Designing a minibinder against an acyl carrier protein

The site on this acyl carrier protein from Catenulispora poses a problem of mixed chemistry. Leucines and valines on its helices and loops lie among serines, acidic side chains and an arginine. A partner has to cover the hydrocarbon without leaving the neighbouring polar groups stripped of water and unpaired.

Target sequence: MTTVTPGAAVTAAVHDHIVATYAPDTEAIPHDFDLLDGGVLDSLALVSLLAWIGRRFGLPVEDLDLDPRRLHSIADIADFIAANQP

Starting binder, 92 residues: SKEREKLRKRKKLILKLTKEYAKTDPEKAILAGYDYFIVLKRFGEMSEELKLEFRIFKKMFKGIVPPYDEPIFTDEELEEMKKEVEEEEKKQ

Here is the predicted structure of the unmutated complex.
Amino acid sequence: MTTVTPGAAVTAAVHDHIVATYAPDTEAIPHDFDLLDGGVLDSLALVSLLAWIGRRFGLPVEDLDLDPRRLHSIADIADFIAANQP
Amino acid sequence: SKEREKLRKRKKLILKLTKEYAKTDPEKAILAGYDYFIVLKRFGEMSEELKLEFRIFKKMFKGIVPPYDEPIFTDEELEEMKKEVEEEEKKQ
């Protein structure tokens, strides 16, 4: 029996939030799709998303290393969350 | 009231600019986003959530945005950016 890993569940939650909030006309976004270059997020939306992540996953996001060059895709964001969860 | 209307118009314009430049001139889009927060602060519309977002924004884009809370773009500069975006829209 395969259990859902913390990364998989986190990835799905981030994906569903992004689709619902920033791309509601889209059925799905590939996890490696560049959200910034692809136009799904602008700089304000990325910051709003990070604030949501802090609330949703209990992360002190304003105290973390927030390098926008490393936060371009759902996969990047999920990795960021996994690296900073207790 | 006249000051509030000017700020309201600036807010609308800079939101448009942050979206329009996001792909073609990301640094300018980031600077426009910074000006958006400055307008919200001066307009008295900074909720606790928006204050958190502004702190995140300044930390994330340190090295691009100024370390102090002052407007970056003059009204003339914003108008030039508006015209540039409108001209690009006409090119299809």

All structures and binding outcomes here are computational estimates, and none has been measured. The binder's third helix lies along the target from Ser43 to Pro68, while its first two helices approach Asp42 and Leu44. Each trial makes several substitutions in the best binder so far, called the parent, so their separate effects can only be inferred.

Trial 1. With Y36F, E53Q and I56L, computed binding is essentially unchanged. Binder Phe36 still rests on target Leu44, Gln53 on Val47 and Ser48, and Leu56 on the patch formed by Val47, Leu50, Ala51, Val61 and Glu62. Each substitution roughly preserves size, which may explain the tolerance, even though binder Lys19 loses its salt bridge to target Asp42. The starting design remains the parent.

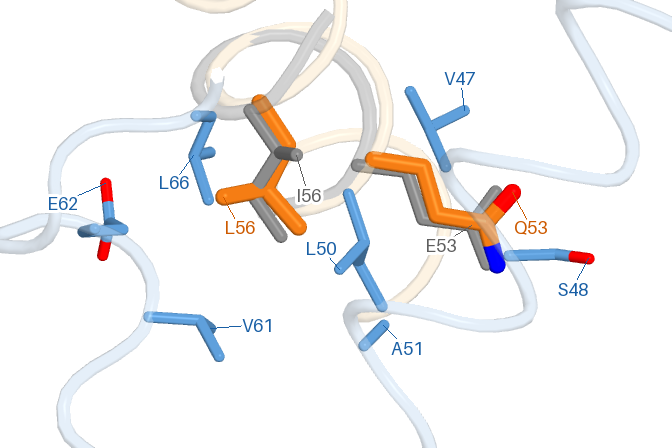
I56L and E53Q near target Val47, Ser48, Leu50 and Val61, with old side chains gray, new ones orange and target residues blue. The close-ups each come from a single predicted structure, whose polar contacts are dashed; the text follows the consensus of the predictions, so the two can differ.

Trial 2. A29Y, F37I and E53A send computed binding sharply down. Binder Tyr29 gains a hydrogen bond to target Asp42 and reaches Leu44, but Leu44 loses its contacts with binder positions 18, 36 and 37. Ala53 only grazes the target. The new tyrosine apparently cannot compensate for the packing lost around it.

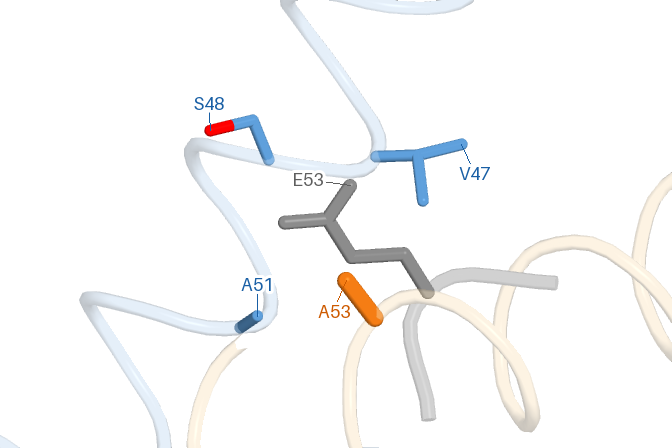
E53A beside target Val47, Ser48 and Ala51.

Trial 3. Under L15P, F57Q and F61S, computed binding goes down. Binder Gln57 keeps target Val47 but releases Ser43 and Leu44, and Ser61 loses the phenylalanine's contacts with Ser43 and Pro68. Less aromatic surface is one plausible cause, and proline may also disturb the first helix.

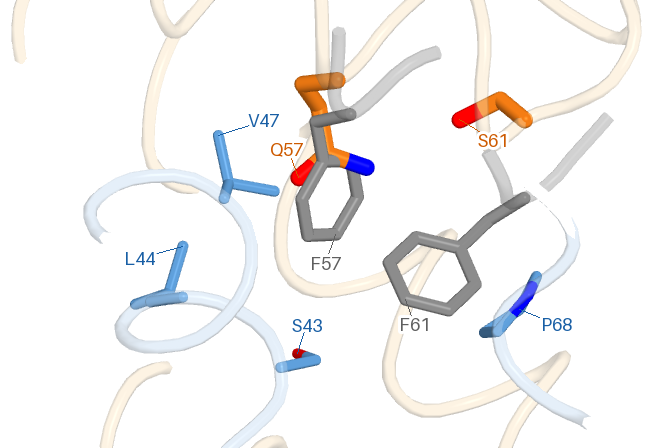
F57Q and F61S with target Ser43, Leu44, Val47 and Pro68.

Trial 4. The combination F43A, I56L and F57H brings computed binding up. Binder Leu56 covers the same patch as isoleucine, His57 retains only target Val47, and position 43 has no steady contact before or after. These contacts do not explain the gain, and I56L also appeared in the neutral first trial. This variant becomes the parent.

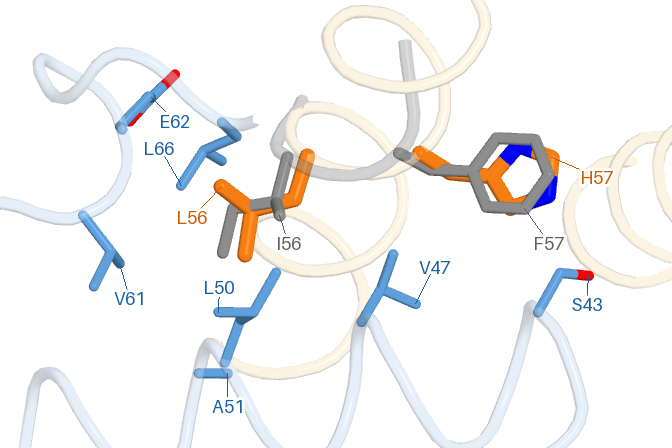
I56L and F57H near target Ser43, Val47, Leu50 and Val61.

Trial 5. K19A, L56Y and K59E drive computed binding far down, leaving no reliable model of the complex. In the parent, binder Leu56 fits against target Val47, Leu50 and Val61, where tyrosine may be too bulky. Binder Lys59 hydrogen-bonds to the backbone of target Glu62 and Leu64. Glutamate cannot donate those bonds and brings negative charge to an acidic region.

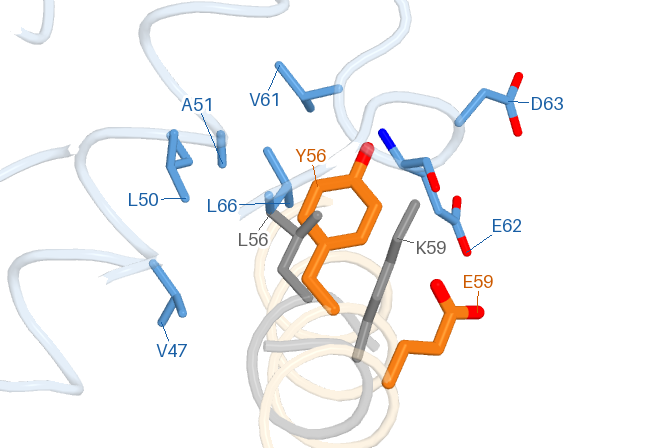
L56Y and K59E laid onto the parent's pose, near target Leu50, Val61, Glu62 and Asp63.

Trial 6. Computed binding goes down steeply with I30N, E53K and R55Y. Binder Asn30 packs against target Ser43, and Lys53 adds a hydrogen bond to Ser48. Tyr55 bonds to the backbone of target Glu62 but forfeits the salt bridge, while binder Leu56 slips off Ala51 and Glu62. The new hydrogen bonds seem a poor exchange.

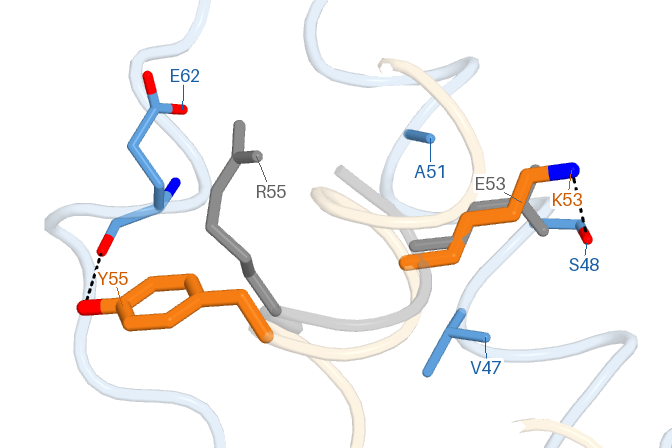
E53K and R55Y facing target Val47, Ser48, Ala51 and Glu62.

Trial 7. After E49Q, L56N and K59S, computed binding is far down and the binder's placement is uncertain. Glutamine removes the charge that pairs binder position 49 with target Arg55. Asn56 would set an amide against a largely nonpolar patch, and Ser59 is probably too short to reach the target backbone.

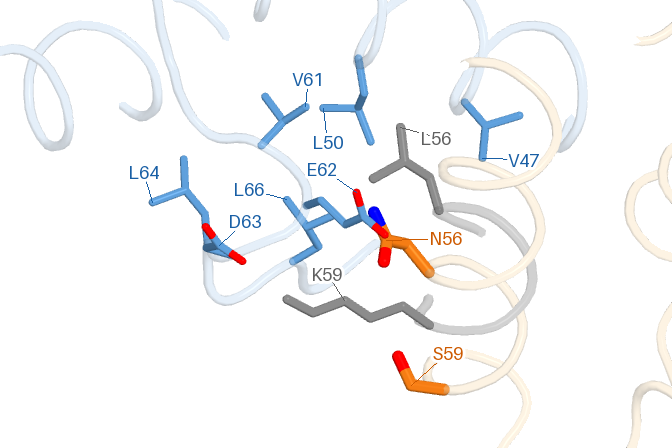
L56N and K59S superimposed on the parent's pose, with target Val47, Leu50, Glu62 and Leu64.

Trial 8. E49K, M60L and F61D take computed binding a long way down, with no dependable pose. Binder Lys49 would face the like charge of target Arg55, and Asp61 replaces a ring that lay on target Ser43 and Pro68. Leu60 preserves the nonpolar character of methionine, so the charged substitutions are the likelier causes.

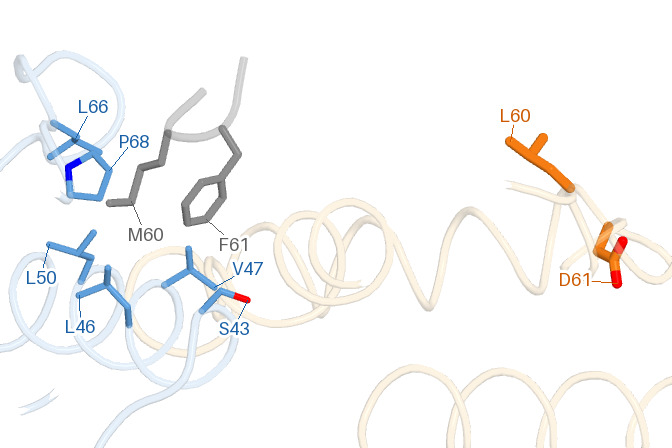
M60L and F61D placed on the parent's pose, near target Ser43, Leu46, Leu66 and Pro68.

Trial 9. With K2M, L40E and M60L, computed binding goes up. Binder Leu60 holds target Leu46, Leu66 and Pro68 but gives up Leu50. Binder Lys59 gains packing on Leu66, while Phe61 leaves Pro68. Leucine may suit this nonpolar surface, although positions 2 and 40, which lack steady target contacts, could contribute indirectly. All three substitutions pass into the new parent.

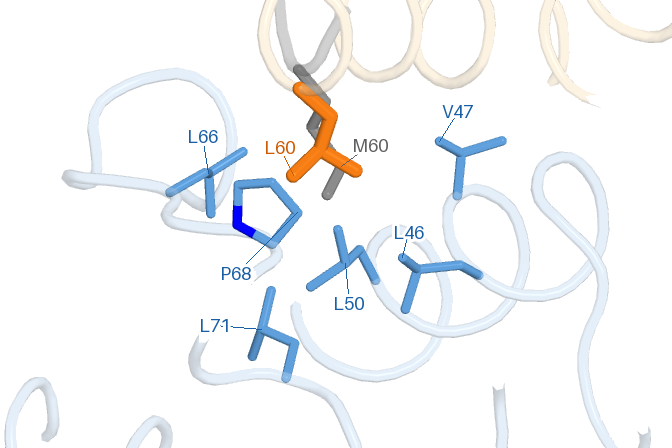
M60L among target Leu46, Leu50, Leu66 and Pro68.

Trial 10. F37A, E49M and E53N bring computed binding far down, and no convincing complex forms in the model. The substitutions remove the binder's ring from target Leu44, cancel the charge opposite target Arg55 and shorten the side chain lying on Val47 and Ser48. Any of these could matter.

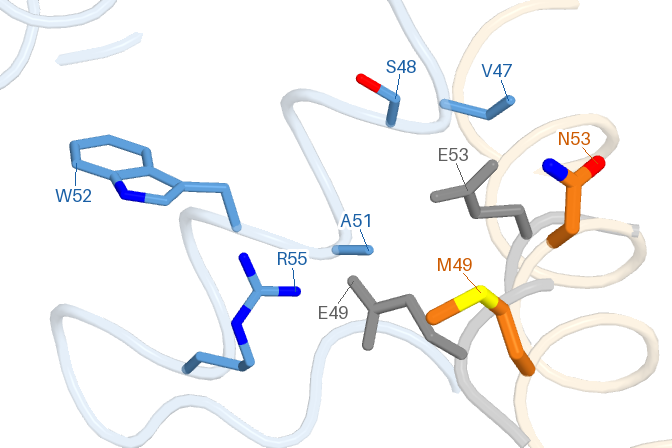
E49M and E53N overlaid on the parent's pose, beside target Val47, Ser48 and Arg55.

Trial 11. For G33S, K59M and L60I, computed binding goes down. Binder Ser33 gains a hydrogen bond to target Ser43, and Ile60 trades Leu46 for Leu50. Met59 packs on target Glu62 but loses lysine's backbone hydrogen bonds and its contact with Leu66. Since methionine is similar in length, the missing amino group is a reasonable suspect.

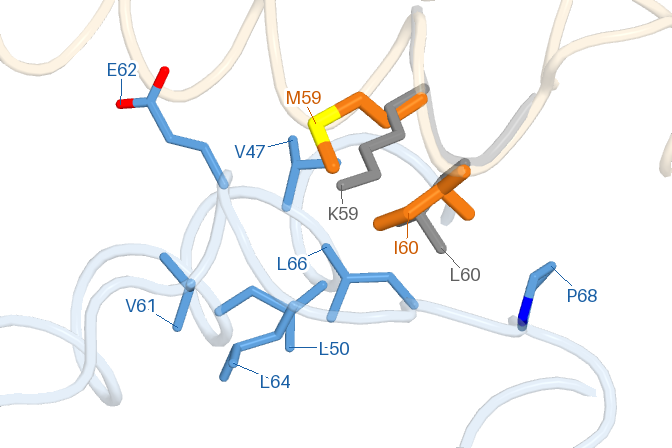
L60I and K59M near target Leu50, Glu62, Leu64 and Leu66.

Trial 12. F37N, E49Q and L60F move computed binding sharply down. Binder Asn37 scarcely reaches target Leu44, and Gln49 replaces the salt bridge to target Arg55 with a hydrogen bond. Phe60 exchanges Leu46 for Leu50, while binder Leu56 loses Val47. The interface appears to loosen in several places at once.

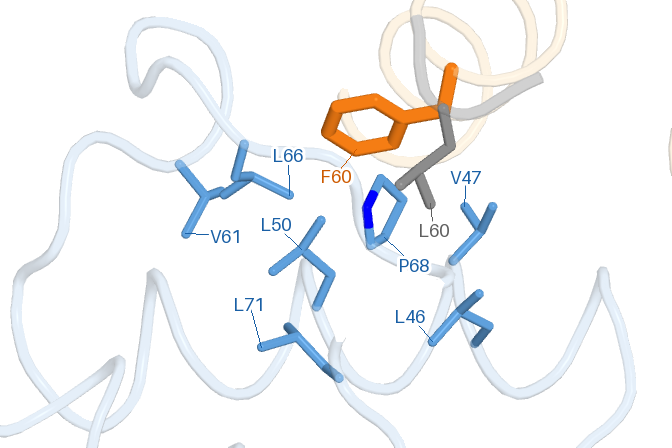
L60F with target Leu46, Leu50, Leu66 and Pro68.

Trial 13. Computed binding goes far down with Y36A, L52Y and L60I. Binder Tyr52 adds target Val61 and a hydrogen bond to the Glu62 backbone, and Ile60 again shifts from Leu46 to Leu50. Ala36 all but loses target Leu44. Phenylalanine was tolerated at this position, which suggests that the ring matters more than the hydroxyl.

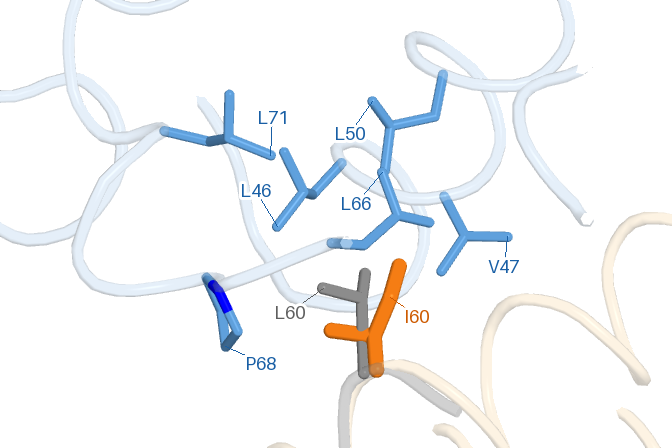
L60I beside target Leu46, Leu50, Leu66 and Pro68.

Trial 14. With K23H, A29Q and I30N, computed binding is down by a wide margin. Binder His23 meets target Gly39, Gln29 and His57 gain hydrogen bonds to Ser43, and Asn30 stays marginal. Binder Leu56, however, loses target Leu50. As with tyrosine earlier, a larger side chain at position 29 may unseat packing elsewhere.

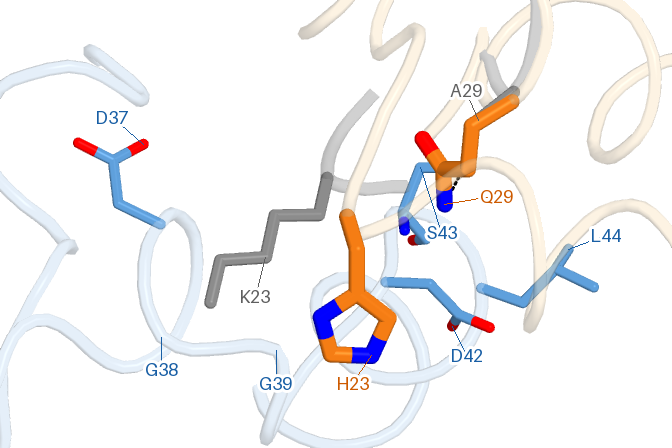
A29Q and K23H near target Asp37, Gly39, Asp42 and Ser43.

Trial 15. A29L, G33I and L56A push computed binding far down, and the model finds no trustworthy arrangement. The parent's Ala29 and Gly33 sit at the edge of contact with target Ser43, where large replacements may crowd the interface. Ala56 would also leave much of the Val47, Leu50 and Val61 patch uncovered.

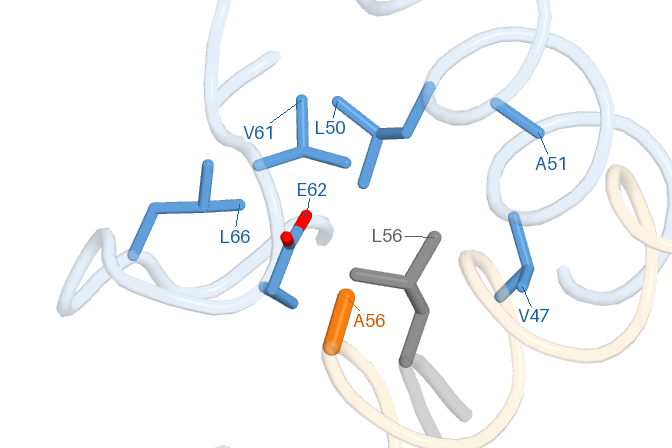
L56A opposite target Val47, Leu50, Ala51 and Val61.

Trial 16. T18S, H57Y and L60V leave computed binding about level. Binder Tyr57 hydrogen-bonds to target Ser43 and extends its packing to Ser43 and Leu44. The smaller Ser18 only brushes Asp42 and Leu44, and Val60 loses Leu46. Gains and losses may cancel, and the parent is retained.

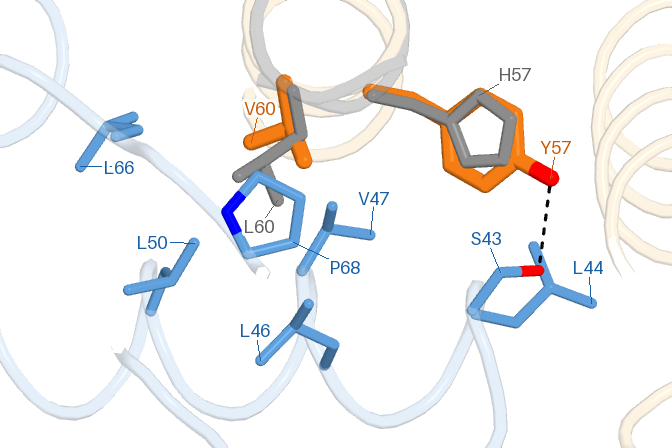
L60V and H57Y near target Ser43, Leu44, Leu46 and Pro68.

Trial 17. K19R, G33A and R55E bring computed binding down. Binder Ala33 packs on target Leu44, but Arg19 does not keep the salt bridge to Asp42. Binder Glu55 loses its hold on target Glu62, as does Leu56. Repulsion between the glutamates is a likely contributor, especially as the Asp42 bridge was lost without evident cost in the first trial.

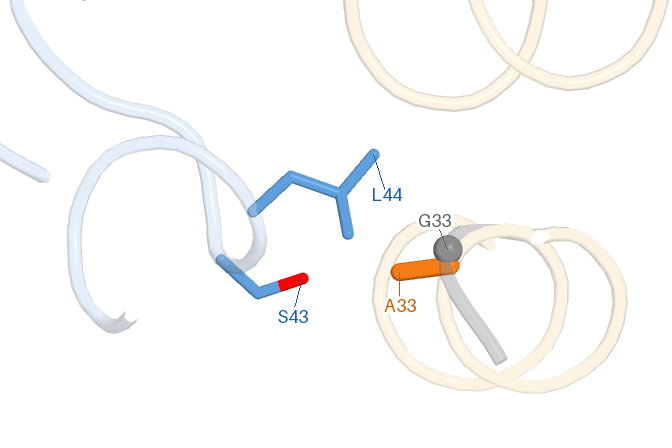
G33A beside target Ser43 and Leu44.

Trial 18. With A22V, Y36H and H57S, computed binding goes down heavily. Binder Val22 loses target Asp42, His36 loses Leu44, and Ser57 hardly reaches Val47, which binder Leu56 also releases. The smaller, more polar replacements at positions 36 and 57 probably leave target hydrocarbon exposed.

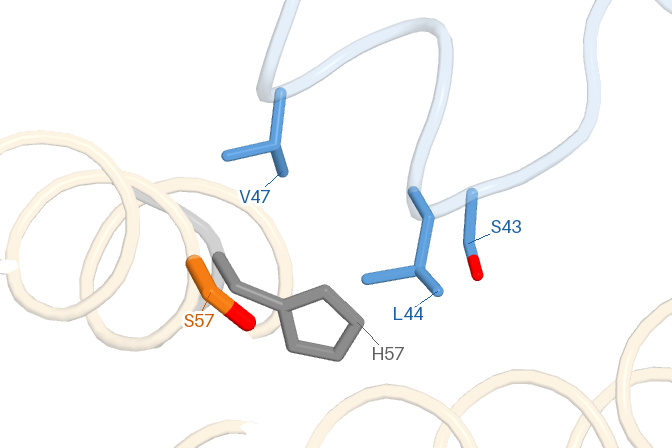
H57S with target Ser43, Leu44 and Val47.

The best design is the variant from trial 9, which carries K2M, L40E, F43A, I56L, F57H and M60L. Its computed binding is higher than that of the starting design, and its interface is modelled with confidence.

Final binder: SMEREKLRKRKKLILKLTKEYAKTDPEKAILAGYDYFIVEKRAGEMSEELKLEFRLHKKLFKGIVPPYDEPIFTDEELEEMKKEVEEEEKKQ

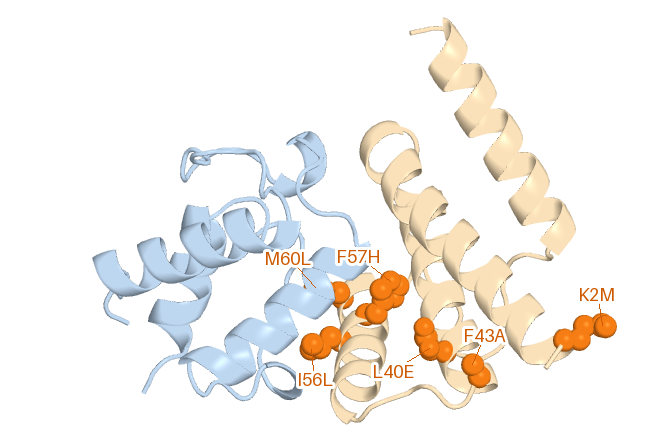
The final complex, with the target pale blue, the binder pale orange and side chains that differ from the start as orange spheres.

The predictions favor a nonpolar centre on the binder's third helix. Position 56 suits leucine or isoleucine against target Val47, Leu50 and Val61, whereas variants with a small, polar or aromatic residue there lose the pose. Position 60 faces target Leu46, Leu66 and Pro68 and has leucine in the best design, with methionine and valine also workable. Rings are favored at binder position 57, over target Val47, and at 61, beside Ser43. Target Leu44 is best covered by tyrosine or phenylalanine at binder position 36 together with Phe37.

Around this centre, the predictions favor complementary polar groups: binder Glu49 for target Arg55, binder Arg55 for target Glu62, and binder Lys59 for the backbone of Glu62 and Leu64. Glutamate or glutamine serves at binder position 53, while alanine at 29 and glycine at 33 are best kept. Because substitutions are always grouped, these preferences remain inferences. They argue against neutralizing or reversing the charges at binder positions 49, 55 and 59, crowding target Ser43, or giving up nonpolar packing for an extra hydrogen bond.